Designing a minibinder against a RidA family protein

The target is a RidA family protein from Actinomycetes: MSARAATPVNVGAVRMPAPLTHAFVVPPGSRLVFVSGLTARDGEGRTVAPGDPGGQADHILGAIDEILRASGGSIADTIKLTVYLADRSSAPAVGKARARWFTTAPLPASTMVQAALMSDDQLVEIEAVAALPAD

The starting binder has 91 residues: QEELELTREELLDALSYFENGYEEVEDGSEYIVESEGESALVEFEENEDGTYVLSKVTILDEDGDEEDEEFDVNMFRVPLENAYQIAKQAQ

The site combines a target loop from Asn10 to His22, a helical face from Ala91 to Arg100, and a following loop reaching Leu107. Every structure and outcome here is computed, and none is measured. Each mutant carries substitutions in the binder and is compared with the running best, initially the starting design.

How does predicted affinity change with Gln1His, Tyr17Asn and Met75Ile? It falls. Tyr17, in the binder's first helix, packs against and hydrogen-bonds to target Gly12 and Arg15, and the shorter asparagine loses those contacts. Ile75 trades target Lys96 for Arg100 and position 1 stays peripheral, so the blame cannot be assigned cleanly.

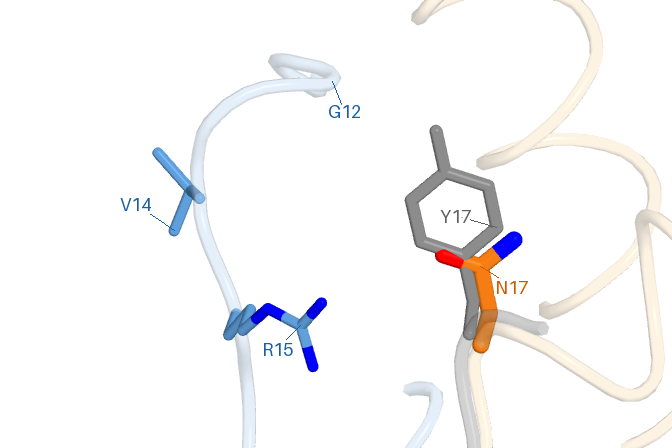
Tyr17Asn near target Gly12 and Arg15, with the old side chain gray, the new one orange and target residues blue. Dashes in these pictures mark polar contacts in a single prediction; the discussion ignores those that don't recur across predictions.

Is Tyr17Trp a good idea or a bad one? Neither, really: predicted binding holds steady. Tryptophan gives up the hydrogen bonds but still lies against target Gly12 and Arg15 and reaches His22, suggesting that aromatic packing suffices here.

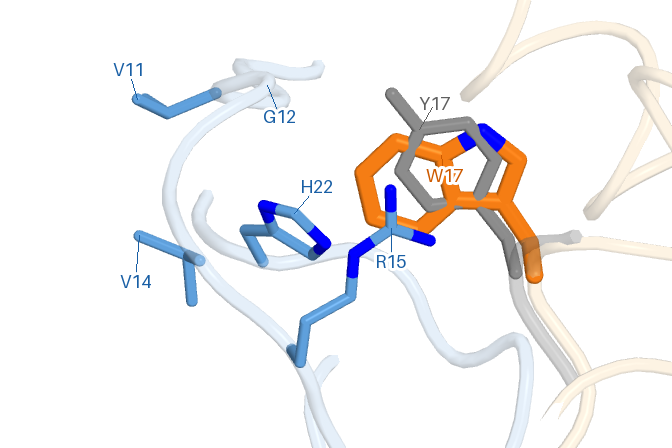
Tyr17Trp near target Gly12, Arg15 and His22.

Weaker or stronger with Glu38Gly, Glu81Asp and Ile86Leu? Much weaker, by prediction. Glu38 met target Pro92, Glu81 met Ala105, and Ile86 met Asn10, Pro19 and His22. The mutant cannot be placed reliably on the target, so there are no new contacts to interpret.

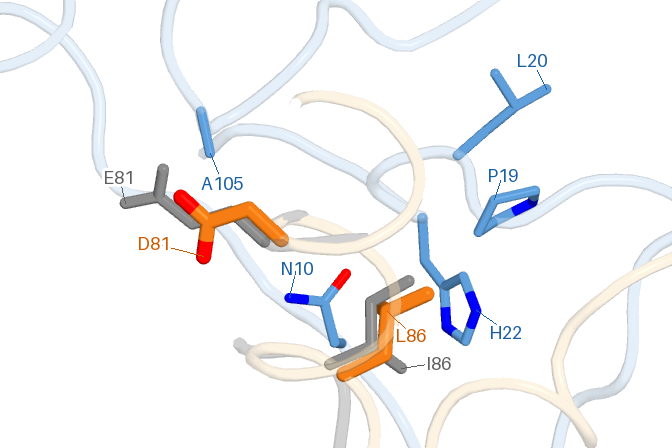
Ile86Leu and Glu81Asp near target Pro19, His22 and Ala105.

Does Tyr17Gln impair binding? Yes, predicted binding suffers. Glutamine only grazes the target loop, and losing the ring's hold on target Gly12 and Arg15 is the likely cost.

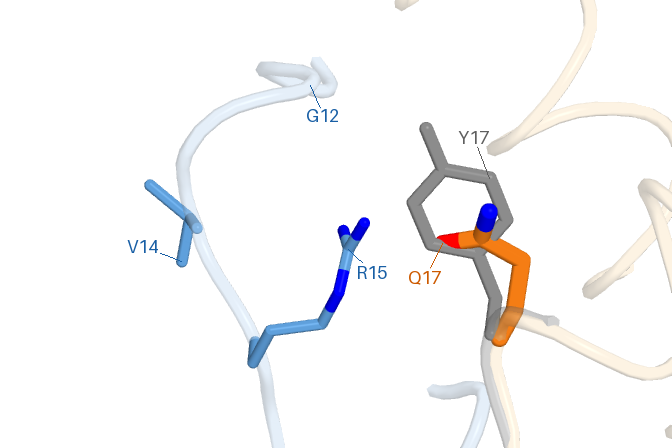
Tyr17Gln near target Gly12 and Arg15.

Would you expect Tyr17Gln, Glu36Phe and Met75Ser to improve, impair or maintain binding? They are predicted to impair it. Phe36, in a binder loop, reaches target Met112 but gives up a salt bridge to Arg98 and a backbone hydrogen bond to Pro17. Gln17 and Ser75 also shed packing.

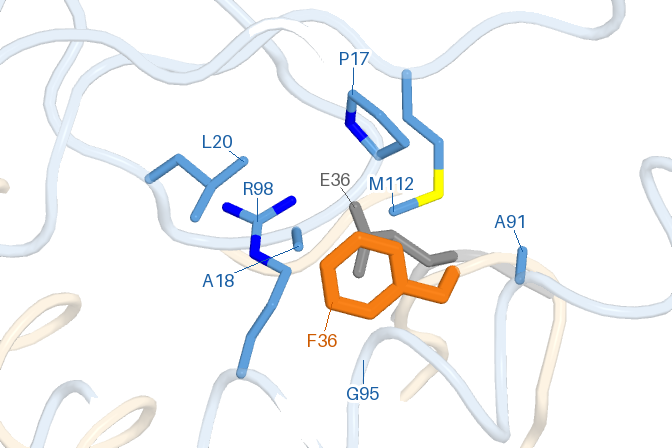
Glu36Phe near target Ala18, Arg98 and Met112.

What happens to predicted affinity with Glu34Trp, Gln85Ile and Ile86Leu? It falls steeply. Of the original residues, only Ile86 was firmly against the target. Ile86Leu has now appeared in two steep losses, but never alone, and no trustworthy bound structure explains either.

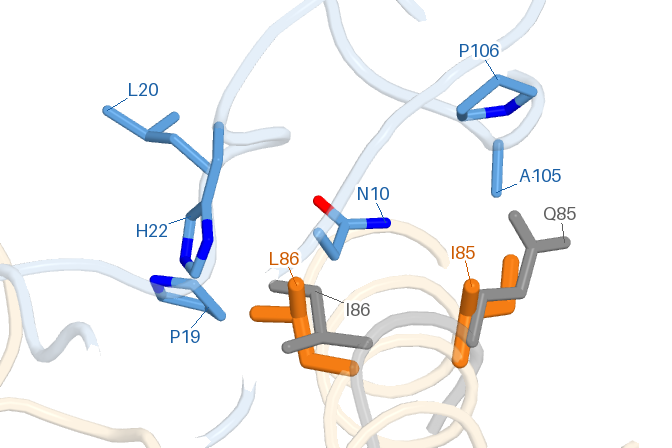
Ile86Leu and Gln85Ile near target Asn10, Pro19 and Pro106.

Is Gly37Met a good move or a bad one? A bad one, as modelled binding drops. This loop glycine had no steady contact, and methionine merely brushes target Arg88 and Pro92. The contacts explain little; perhaps the binder loop needs glycine's backbone freedom.

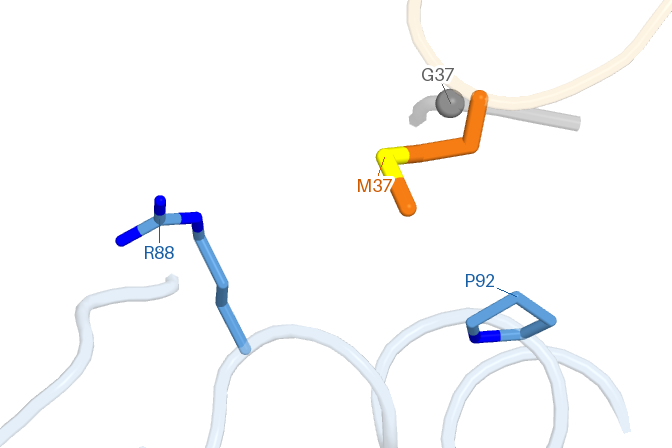
Gly37Met near target Arg88 and Pro92.

Is the binder weaker or stronger with Pro79Ile? Stronger, by prediction, and this becomes the running best. In the binder's second helix, proline hardly reached target Pro19, whereas isoleucine rests against it. Added hydrophobic contact probably helps, and removing proline may also steady the helix.

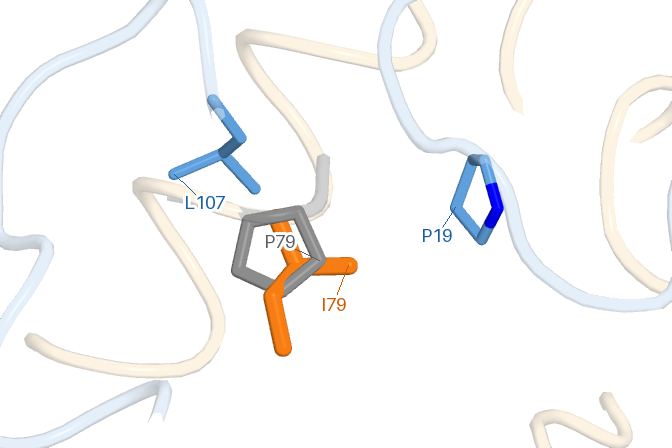
Pro79Ile near target Pro19 and Leu107.

Do Glu34Gln, Glu81Lys and Ile86Ala impair binding? Yes, the predicted loss is large. Ala86 keeps target Asn10 but loses Pro19 and His22, Lys81 reverses a charge beside target Ala105, and Gln34 makes no lasting contact. Binder Glu38 also loses a salt bridge to target Lys96, so several causes are possible.

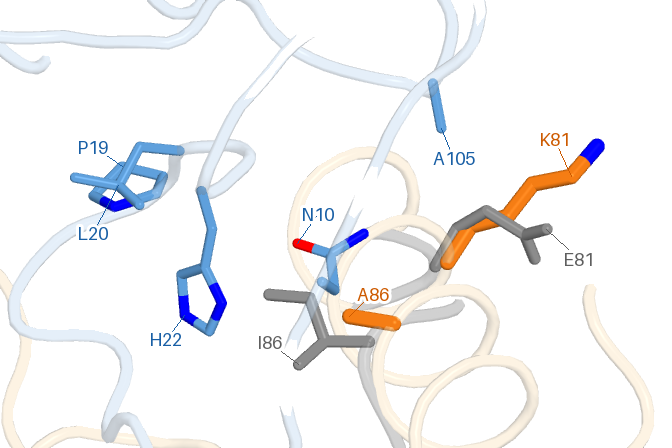
Ile86Ala and Glu81Lys near target Pro19, His22 and Ala105.

Should Tyr17Gln, Ser35Tyr and Glu36Phe improve, impair or maintain binding? They are predicted to improve it, and all three join Ile79 in the running best. Where serine skimmed the surface, Tyr35 on the first strand packs against target Ala18 and Gly95 and hydrogen-bonds to the Gly95 backbone. Phe36 loses the salt bridge but keeps the backbone bond to target Pro17, nestling among Ala18, Leu20, Ala91, Gly95 and Met112. Gln17 again loses contacts. Gln17 and Phe36 appeared together in a losing mutant, so context evidently matters, perhaps through Tyr35, Ile79 or the retained Met75.

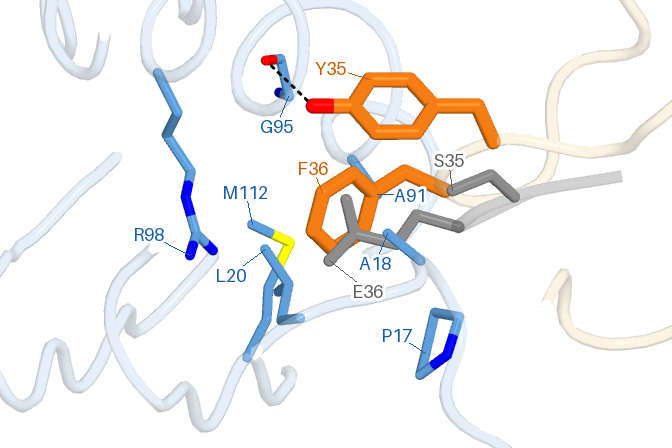
Glu36Phe and Ser35Tyr near target Ala18, Gly95 and Met112.

How does predicted affinity respond to Ala83Val? It drops sharply. Both side chains sit against target Pro19 from the second helix, but with valine, binder Ile86 loses target Pro19 and Leu20. The extra bulk probably wedges the surfaces apart.

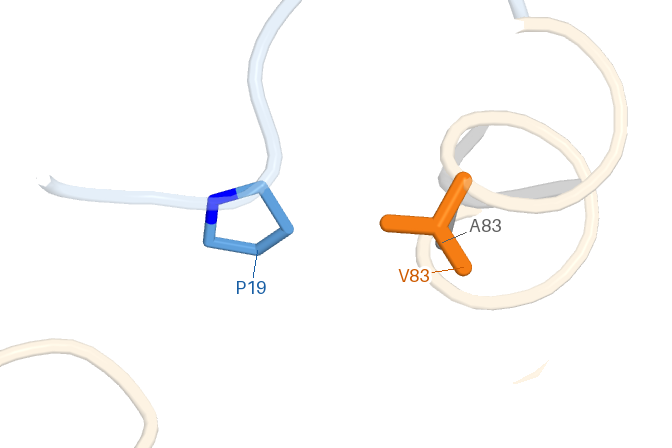
Ala83Val near target Pro19.

Good idea or bad: Leu12Lys, Tyr35Val and Gln85Glu? Bad, with far weaker predicted binding. Val35 loses all of tyrosine's contacts, and neighboring Phe36 loses target Ala91 and Met112. Glu85 is marginal to the interface and Lys12 lies outside it, though their new charges could also matter.

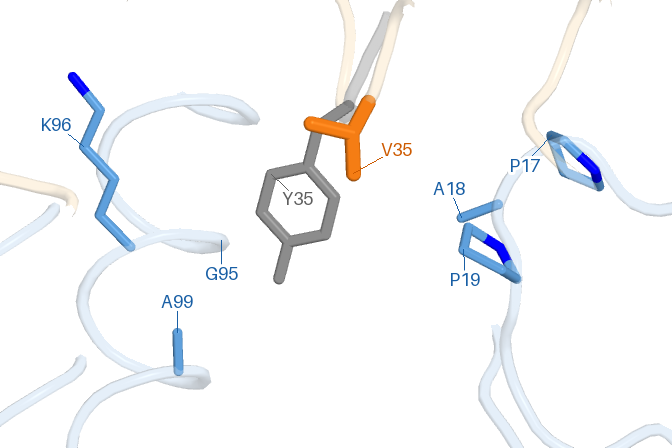
Tyr35Val near target Ala18 and Gly95.

Weaker or stronger with Ile86Tyr? Far weaker, as computed. Tyrosine gains a hydrogen bond to target His22 but loses Pro19 and Leu20, while binder Asn82 loses its bond to target Thr21. The ring seems too large for this spot on the second helix.

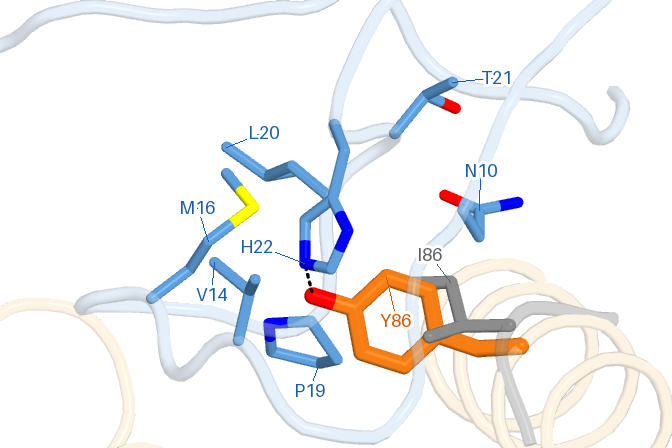
Ile86Tyr near target Pro19, Thr21 and His22.

Do Gly21Ala, Ile59Glu and Glu81Ala impair binding? Yes, modelled binding declines. Glu59, on the third strand, replaces packing against target Lys96 with a salt bridge, which may earn little if exposed to water. Ala21 and Ala81 make less contact too, as does binder Phe36, so no single cause stands out.

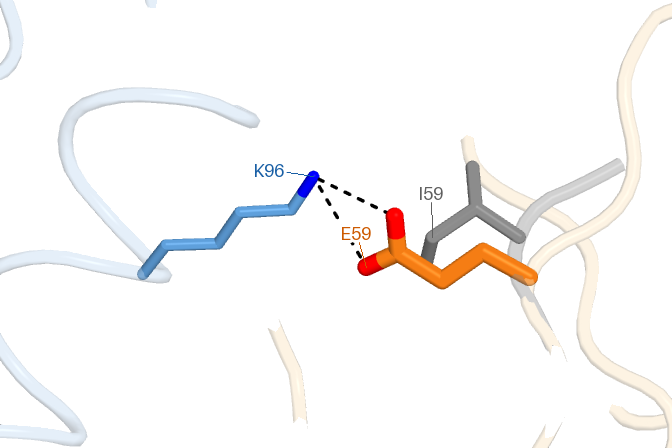
Ile59Glu near target Lys96.

What is your estimate for Glu38Gln, Gln85Ile and Ile86Val? Predicted binding is maintained. Gln38 still meets target Pro92, and Ile85 stays at the fringe. Val86 keeps target Asn10 and His22 while losing Pro19 and Leu20, suggesting that those last contacts are dispensable in this combination, perhaps because valine retains isoleucine's branched shape.

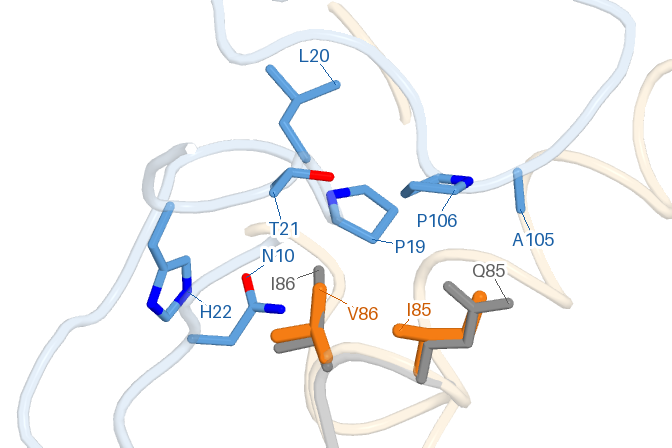
Ile86Val and Gln85Ile near target Asn10, His22 and Ala105.

Where does predicted affinity go with Tyr35Thr, Phe71Tyr and Ile79Leu? Down. Thr35 loses the hold on target Gly95, loop residue Tyr71 keeps target Lys96 but loses Ala99, and Leu79 still meets target Pro19. Removing the ring at binder position 35 is a plausible, though unisolated, cause.

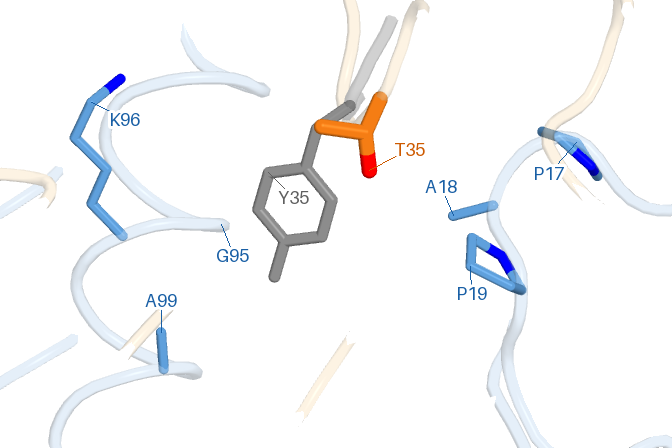
Tyr35Thr near target Ala18 and Gly95.

Is Glu38Gln alone a good idea or a bad one? Neither, as computed binding stays about level. Both side chains lie against target Pro92 from the second strand, so the charge appears unnecessary. The running best keeps glutamate.

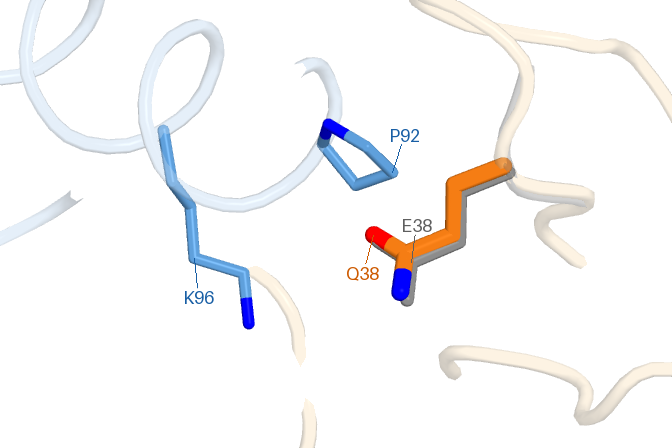
Glu38Gln near target Pro92 and Lys96.

The best design overall carries Tyr17Gln, Ser35Tyr, Glu36Phe and Pro79Ile, and is predicted to bind far better than the start: QEELELTREELLDALSQFENGYEEVEDGSEYIVEYFGESALVEFEENEDGTYVLSKVTILDEDGDEEDEEFDVNMFRVILENAYQIAKQAQ

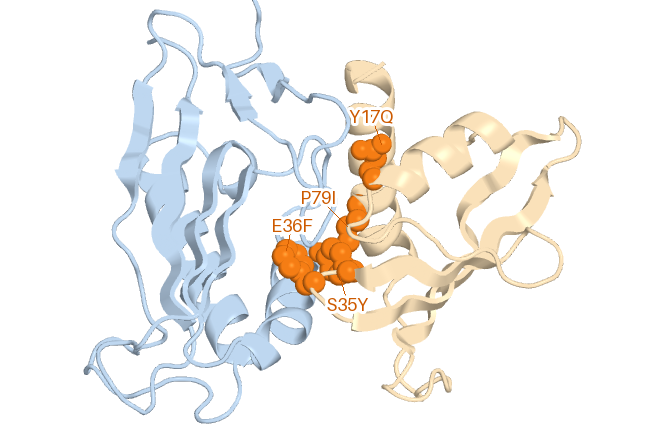
The final complex, with the target pale blue, the binder pale orange and the side chains that differ from the start as orange spheres.

So what does this target want? The predictions favor two gripping surfaces. One is an aromatic pair: binder Tyr35 bonding to the backbone of target Gly95, and Phe36 filling the nonpolar patch around target Leu20 and Met112. The other is the binder's second helix, with hydrophobic Ile79 and small Ala83 against target Pro19, and a compact branched residue at 86, isoleucine or possibly valine. On that helix, Asn82 and Gln89 hydrogen-bond to the target backbone, though neither was varied.

The predictions disfavor extra bulk at binder positions 83 and 86, methionine in place of Gly37, and combinations that shrink Tyr35. An aromatic residue at 17 is favored in the starting context, although the best design does without it. Overall, they favor snug packing, and an added hydrogen bond or salt bridge is best avoided when it disturbs the surrounding fit.